Client: The target is a T9SS type A sorting domain-containing protein from a Flavobacteriales bacterium, possibly just one domain of it.

Its sequence is: MKRTLPHLLRSVSLLSLLAISAPAFSGSGECKTTANMNVQCSRASALLQIHVGNCKKIGKVVMQITDTQGRVLYREEGKAMTGELVRRLDKGVFPRGTHTLTVVAKDFAITQRFTIE

The starting minibinder, 64 residues long, is: PYEALYRLLKNPEFQPFAMQTLLADDDDDDVDAFLTLIENPDPERMERIMRKIMRKAARKAAAQ

A model of the two together, with the target as the first chain:
Amino acid sequence: MKRTLPHLLRSVSLLSLLAISAPAFSGSGECKTTANMNVQCSRASALLQIHVGNCKKIGKVVMQITDTQGRVLYREEGKAMTGELVRRLDKGVFPRGTHTLTVVAKDFAITQRFTIE
Amino acid sequence: PYEALYRLLKNPEFQPFAMQTLLADDDDDDVDAFLTLIENPDPERMERIMRKIMRKAARKAAAQ
Repeated sequence: MKRTLPHLLRSVSLLSLLAISAPAFSGSGECKTTANMNVQCSRASALLQIHVGNCKKIGKVVMQITDTQGRVLYREEGKAMTGELVRRLDKGVFPRGTHTLTVVAKDFAITQRFTIE
Repeated sequence: PYEALYRLLKNPEFQPFAMQTLLADDDDDDVDAFLTLIENPDPERMERIMRKIMRKAARKAAAQ
């Protein structure tokens, strides 16, 4: 299942060091805060609103929404010339259920769940 | 067959790490290839891109 991936996970110990404890945020101090994301998906709105903030220019960014099985429901590539990215998507194009929003740029990666009812 | 790689490819914690690793080196084509593999997995291409991701990650760790 399995054990090959757990062996990659030994290499992933190094990856965990890179992904979770990345010295860039703990040692550098170029940004005083990490990137943040706010996902608004209320029943009162027909829109899924995504707001990403970063202390540096975001640059090239990939945004994905996947279902619980990992199937990509939506993928968008873009560029943000500031540290702020705002996107509004039509909730109606997504099936009901729990989804995962992932936003990845050079300096950050943020993942959040949200539910369409 | 490639069940373990497939599950890792679909893992929501791995995907951001993989994409960020590729984006950090300005490998836009590799990011596009990775995103395509998420939608349409191919065992040989999965192995190649995973190996590239691990090599880049190891290189970043060694530069620490």

What is the site like?

Consultant: It is mostly a face of strands, where the target's V62, V104 and F108 offer nonpolar surface, alongside its charged K60, R75 and E77. The binder meets it with helices 2 and 3. Every structure and change in binding here is computed, not measured.

Client: Call the best design so far the template. Should the binder with L5Y and I38V bind worse than the template?

Consultant: No, it is predicted to bind about the same, so the template stays. Position 5, in helix 1, has no lasting target contact either way. In helix 3, I38 grazes the target's Q64 and G70, a seemingly dispensable touch that valine loses.

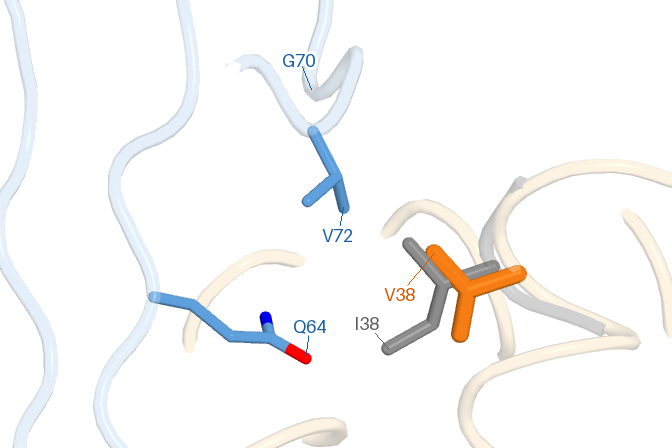
I38V near the target's Q64, G70 and V72, with the old side chain gray, the new one orange and target residues blue. Throughout, dashed lines are the polar contacts of just the one model drawn; the text follows the consensus of the predictions, so the two can differ.

Client: What's the verdict on P16T, D26F, E39N and Q64K in the binder?

Consultant: Unfavourable, with weaker predicted binding. In the template, P16 in helix 2 rests on target T102, E39 in helix 3 on target V72, and loop residue D26 brushes target K106. The binder's terminal Q64 has no stable partner. The variant cannot be placed reliably, so the cause stays open.

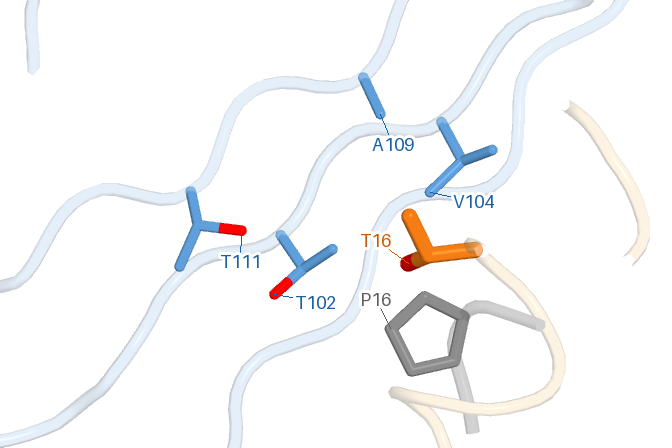
P16T beside the target's T102, V104, A109 and T111.

Client: Evaluate the effect of K10Q, Q20K, L35F and A57L on affinity.

Consultant: Predicted affinity decreases. Q20, in helix 2, hydrogen-bonds to the target backbone at K106 and D107, while L35, in helix 3, lies against target Q64 and R75. K10 in helix 1 only skims the target, and A57 in helix 4 has no firm contact. Lysine cannot reproduce glutamine's amide bonding, a possible cause, but the new arrangement is uncertain.

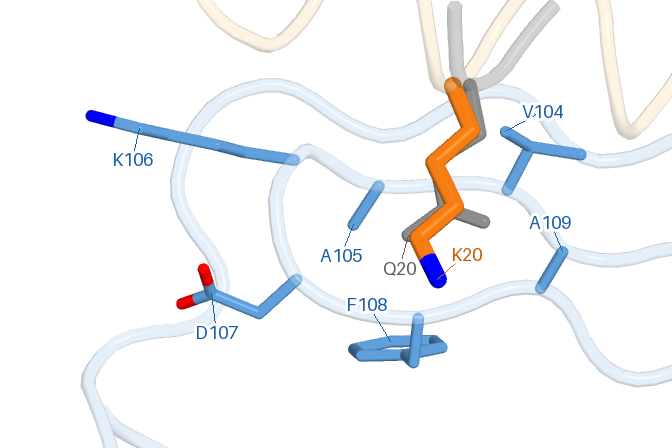
Q20K with the target stretch from V104 to A109.

Client: Does binding survive L8F and L23P intact?

Consultant: No, it is expected to weaken. L8, in helix 1, does not engage the target, but L23, in helix 2, nestles against target K60, V104 and A105. Proline would shrink that contact and could distort the helix, though this is inference from a paired edit with no dependable structure.

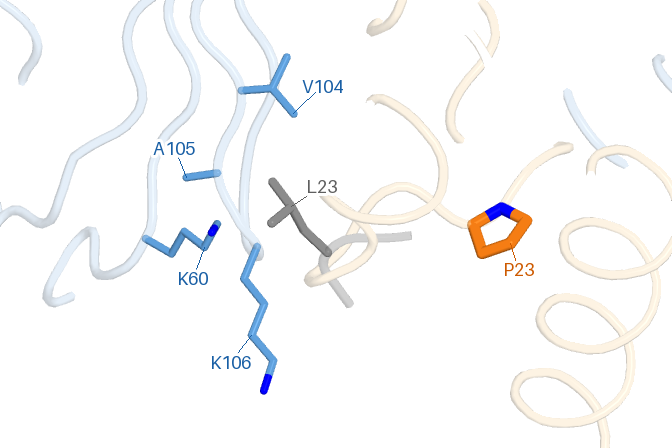
L23P, overlaid on the earlier design's pose, near the target's K60, V104 and A105.

Client: Are A4F, K10T, L35W and E39D likely to be harmful?

Consultant: Yes, the prediction is weaker binding. A4, in helix 1, has no regular target partner, whereas L35 and E39 hold helix 3 against target Q64, R75 and V72. Tryptophan may be too bulky there, but the variant's contacts are unresolved and no edit is isolated.

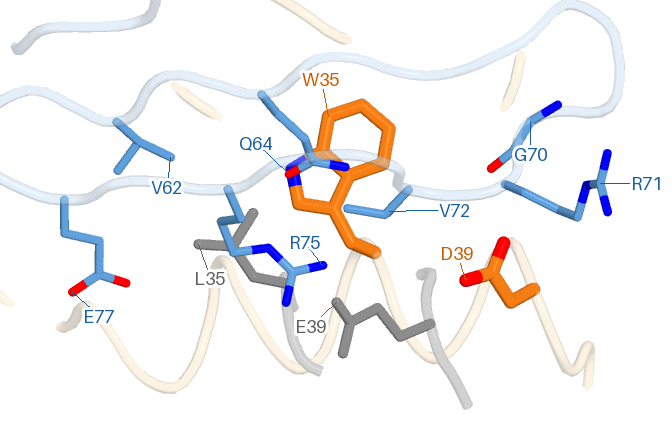
L35W and E39D among the target's V62, Q64, V72, R75 and E77.

Client: Is binding lost with P16F, F17Y, L23P and L35F?

Consultant: Modelled binding declines. F17, in helix 2, makes no consistent target contact, but the other edits replace residues seated on target T102, V104 and R75. With no trustworthy placement, I can only suspect the helix proline again. This round cannot judge F35 separately.

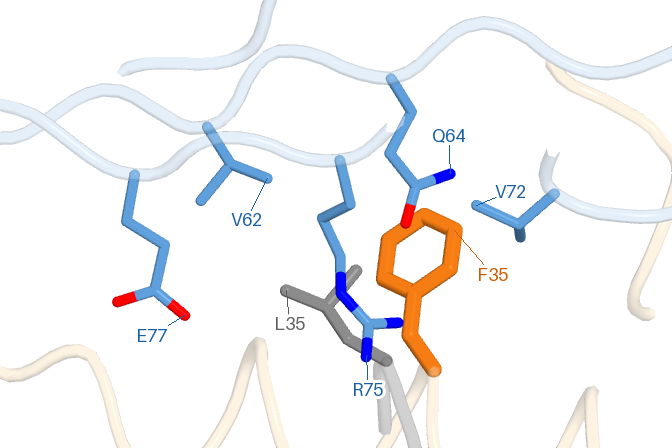
L35F, overlaid on the earlier design's pose, near the target's V62, Q64, R75 and E77.

Client: Should the L35E and A61M variant bind worse than the template?

Consultant: Yes, it is predicted to be worse. A61, in helix 4, lies outside the interface. L35E puts a negative charge where leucine meets target Q64 and R75, with target E77 nearby. Lost nonpolar contact or repulsion could explain it, though the new geometry is unclear.

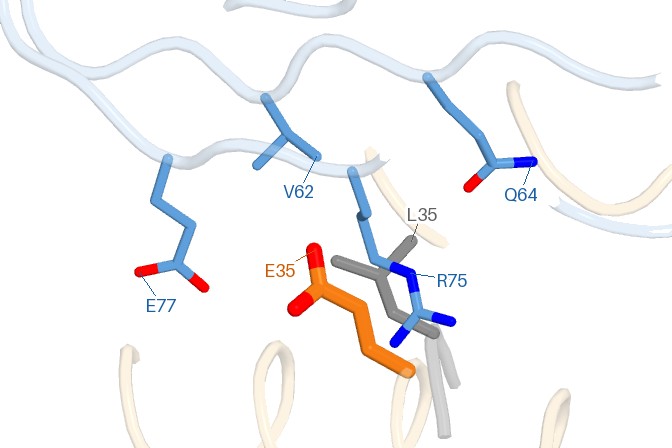
L35E with the target's V62, Q64, R75 and E77.

Client: What's the verdict on K10R?

Consultant: Neutral, with predicted binding about unchanged, so it is not kept. K10 only brushes the target loop at Q69 and G70. Arginine preserves a long, positive side chain, which may be why little changes, although this variant's placement is doubtful.

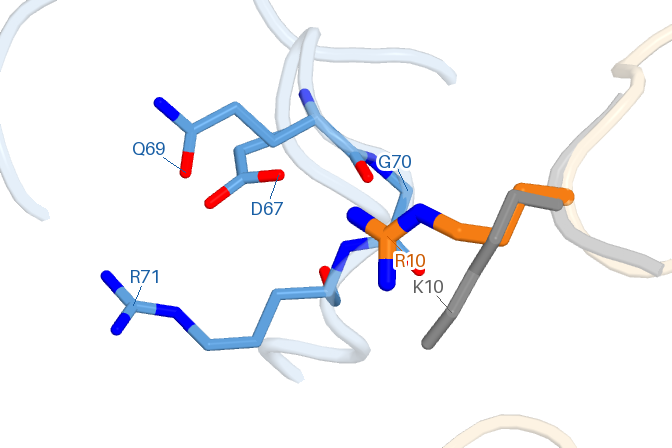
K10R, overlaid on the earlier design's pose, near the target's D67, Q69, G70 and R71.

Client: How do D32R and E39Q affect affinity?

Consultant: Computed affinity decreases. D32, in helix 3, sits near the like-charged target E77, so arginine looks attractive on paper, while E39 leans on target V72. Those contacts don't explain the loss, and the variant's own cannot be established.

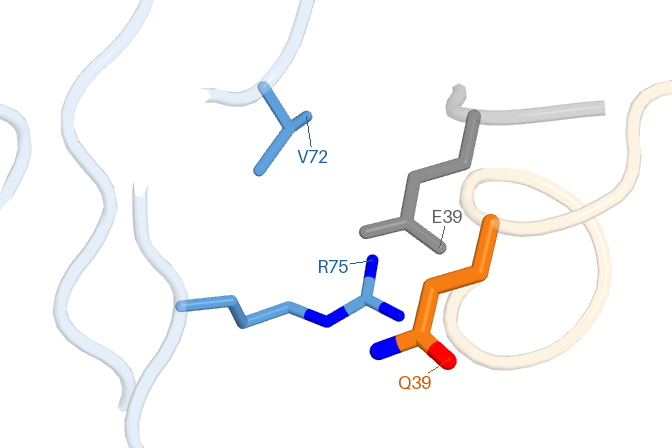
E39Q, overlaid on the earlier design's pose, beside the target's V72 and R75.

Client: Does binding survive E39R intact?

Consultant: Yes, it is predicted to be about the same, and the starting design remains the template. E39 lies against target V72, and arginine's long stem might do likewise, though its position is unsure. In this template, a negative charge at 39 seems unnecessary.

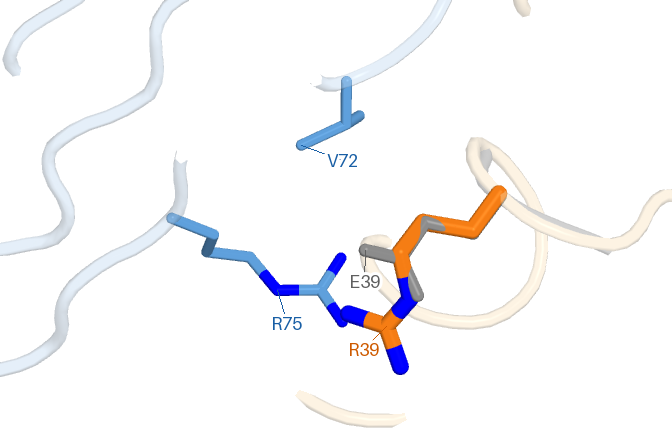
E39R, overlaid on the earlier design's pose, beside the target's V72 and R75.

Client: Are Q20V and L35Q likely to be harmful?

Consultant: Yes, they are expected to hurt. Valine's side chain cannot make Q20's hydrogen bonds to the target's K106 and D107 backbone, and glutamine makes the contact with target Q64 and R75 more polar. Either could matter, and no reliable structure separates them.

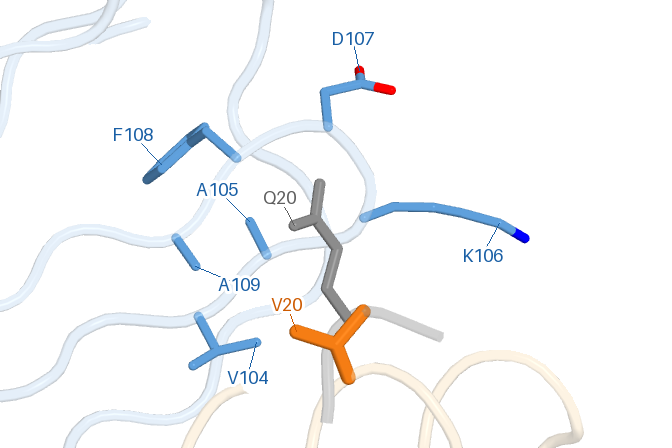
Q20V with the target stretch from V104 to A109.

Client: Is binding lost with V31L?

Consultant: No, predicted binding improves, and this becomes the template. V31, in helix 3, hardly reaches target V62, whereas the longer leucine settles against it. Better nonpolar contact probably explains the gain, even though binder D28 stops resting on target K60.

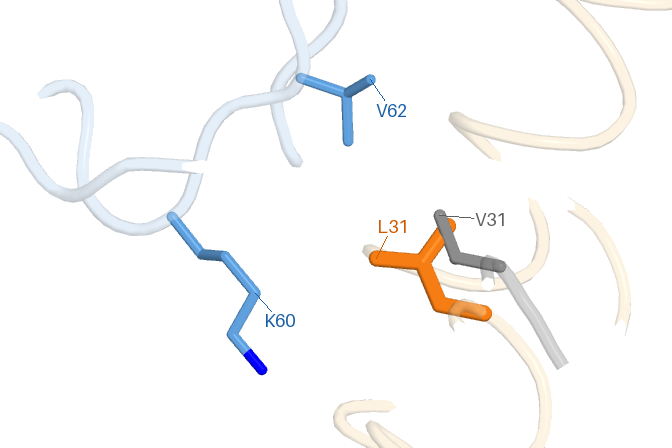
V31L beside the target's K60 and V62.

Client: Should the binder with P16A and K60R bind worse than this template?

Consultant: No, it is predicted to bind far better, and both edits carry forward. P16 rests on target T102, while A16 lightly touches target T102, V104, A109 and T111. The binder's position 60, in helix 4, has no stable contact before or after, and its L31 and L35 loosen from target V62. The contacts don't explain so large a gain. Alanine may suit helix 2 better, but neither edit is tested alone.

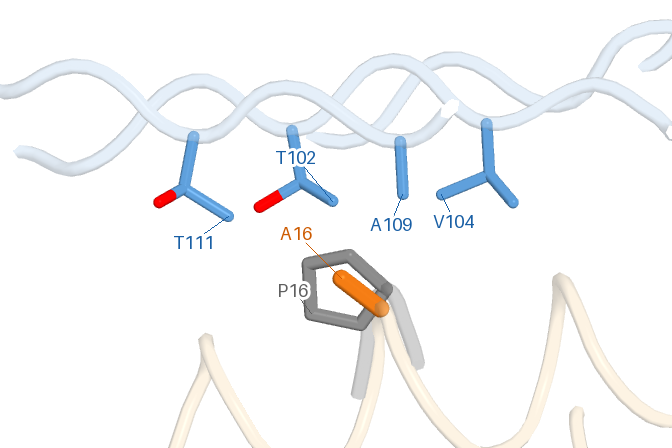
P16A, with the old binder overlaid on the new pose, near the target's T102, V104, A109 and T111.

Client: What's the verdict on L31V and E39Q?

Consultant: Strongly unfavourable, with far weaker predicted binding, so the template stands. In it, E39 now forms a salt bridge with target R75 besides touching target V72, and L31 grazes target K60 and V62. Glutamine removes the charge and valine undoes an earlier gain. Both may contribute, but the variant has no dependable placement.

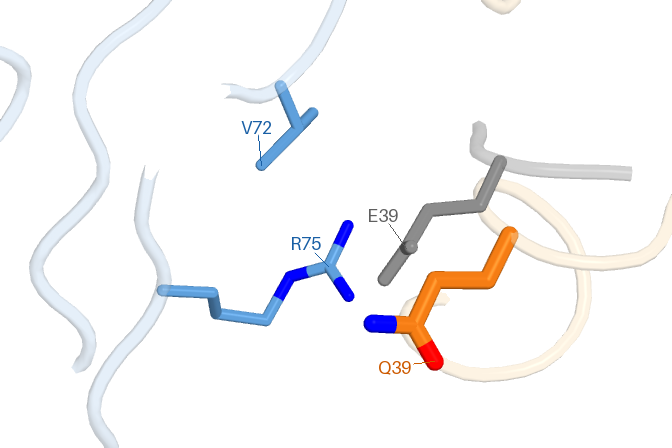
E39Q beside the target's V72 and R75.

Client: Evaluate the effect of D32Q on affinity.

Consultant: Predicted affinity increases, and the edit joins the template. D32 faces target E77, acid against acid, whereas neutral Q32 hydrogen-bonds to it. Trading repulsion for a bond is the likely benefit, although binder D28 now comes near that same negative charge.

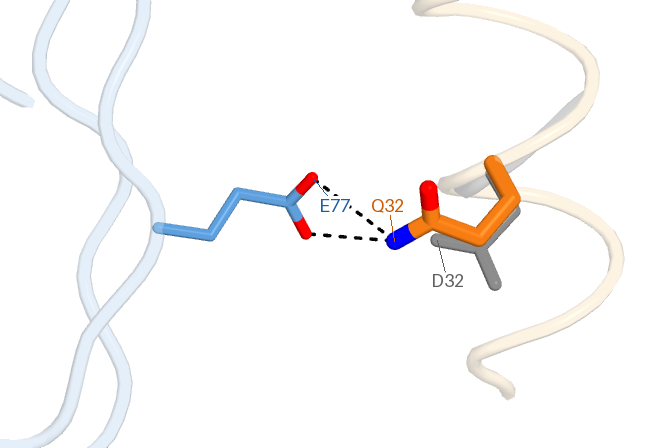
D32Q beside the target's E77.

Client: Does binding survive K10M, D27N, L35F and E39D intact?

Consultant: Yes, it is predicted to improve, and all four are kept. F35 loses leucine's backbone hydrogen bond to target R75, but still lies against target R75 and E77 and reaches target V62. D39 retains the salt bridge to that arginine while leaving target V72. M10 rests on target G70 as lysine does, and loop position 27 stays unengaged. Binder M19 and L23 also gain contact with target Q64 and V62, respectively.

Fuller nonpolar packing may explain it, but no single edit earns the credit. L35F and E39D both appear in earlier losing rounds, so a poor combination need not condemn its members.

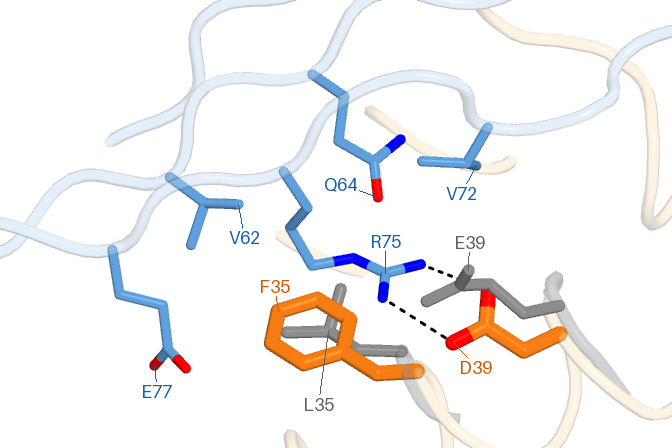
L35F and E39D among the target's V62, Q64, V72, R75 and E77.

Client: Which design is best overall?

Consultant: This latest template, predicted to bind far better than the start, with a confidently modelled interface. It carries K10M, P16A, D27N, V31L, D32Q, L35F, E39D and K60R.

Its sequence is: PYEALYRLLMNPEFQAFAMQTLLADDNDDDLQAFFTLIDNPDPERMERIMRKIMRKAARRAAAQ

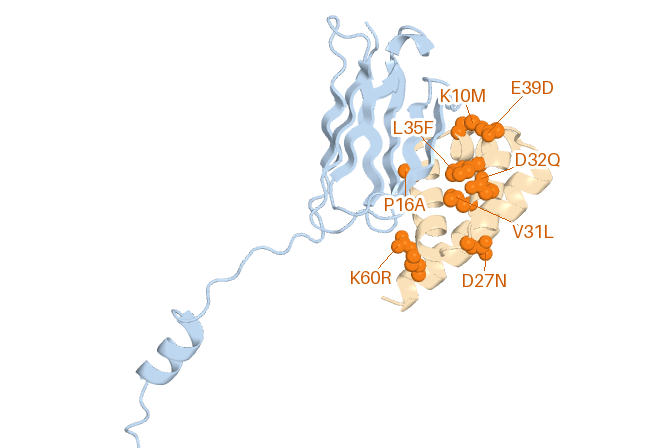
The whole final complex, with the target pale blue, the binder pale orange and side chains that differ from the start as orange spheres.

Client: So what does this target want from a binder?

Consultant: The predictions favour nonpolar side chains over the target's V62 and V104, supplied by binder M19, L23 and F35, and leucine over valine at 31. Around these they favour matched polar groups: Q15 bonding to target Q64, Q20 to the target K106 backbone, a neutral Q32 to target E77, and, in the later templates, an acid at 39 paired with target R75. Alanine at 16 is favoured too, though only assessed together with binder R60.

They argue against an acid at 32. More tentatively, since these edits come in combinations, they discourage proline at 23, replacing Q20, glutamate, glutamine or tryptophan at 35, and a neutral amide at 39.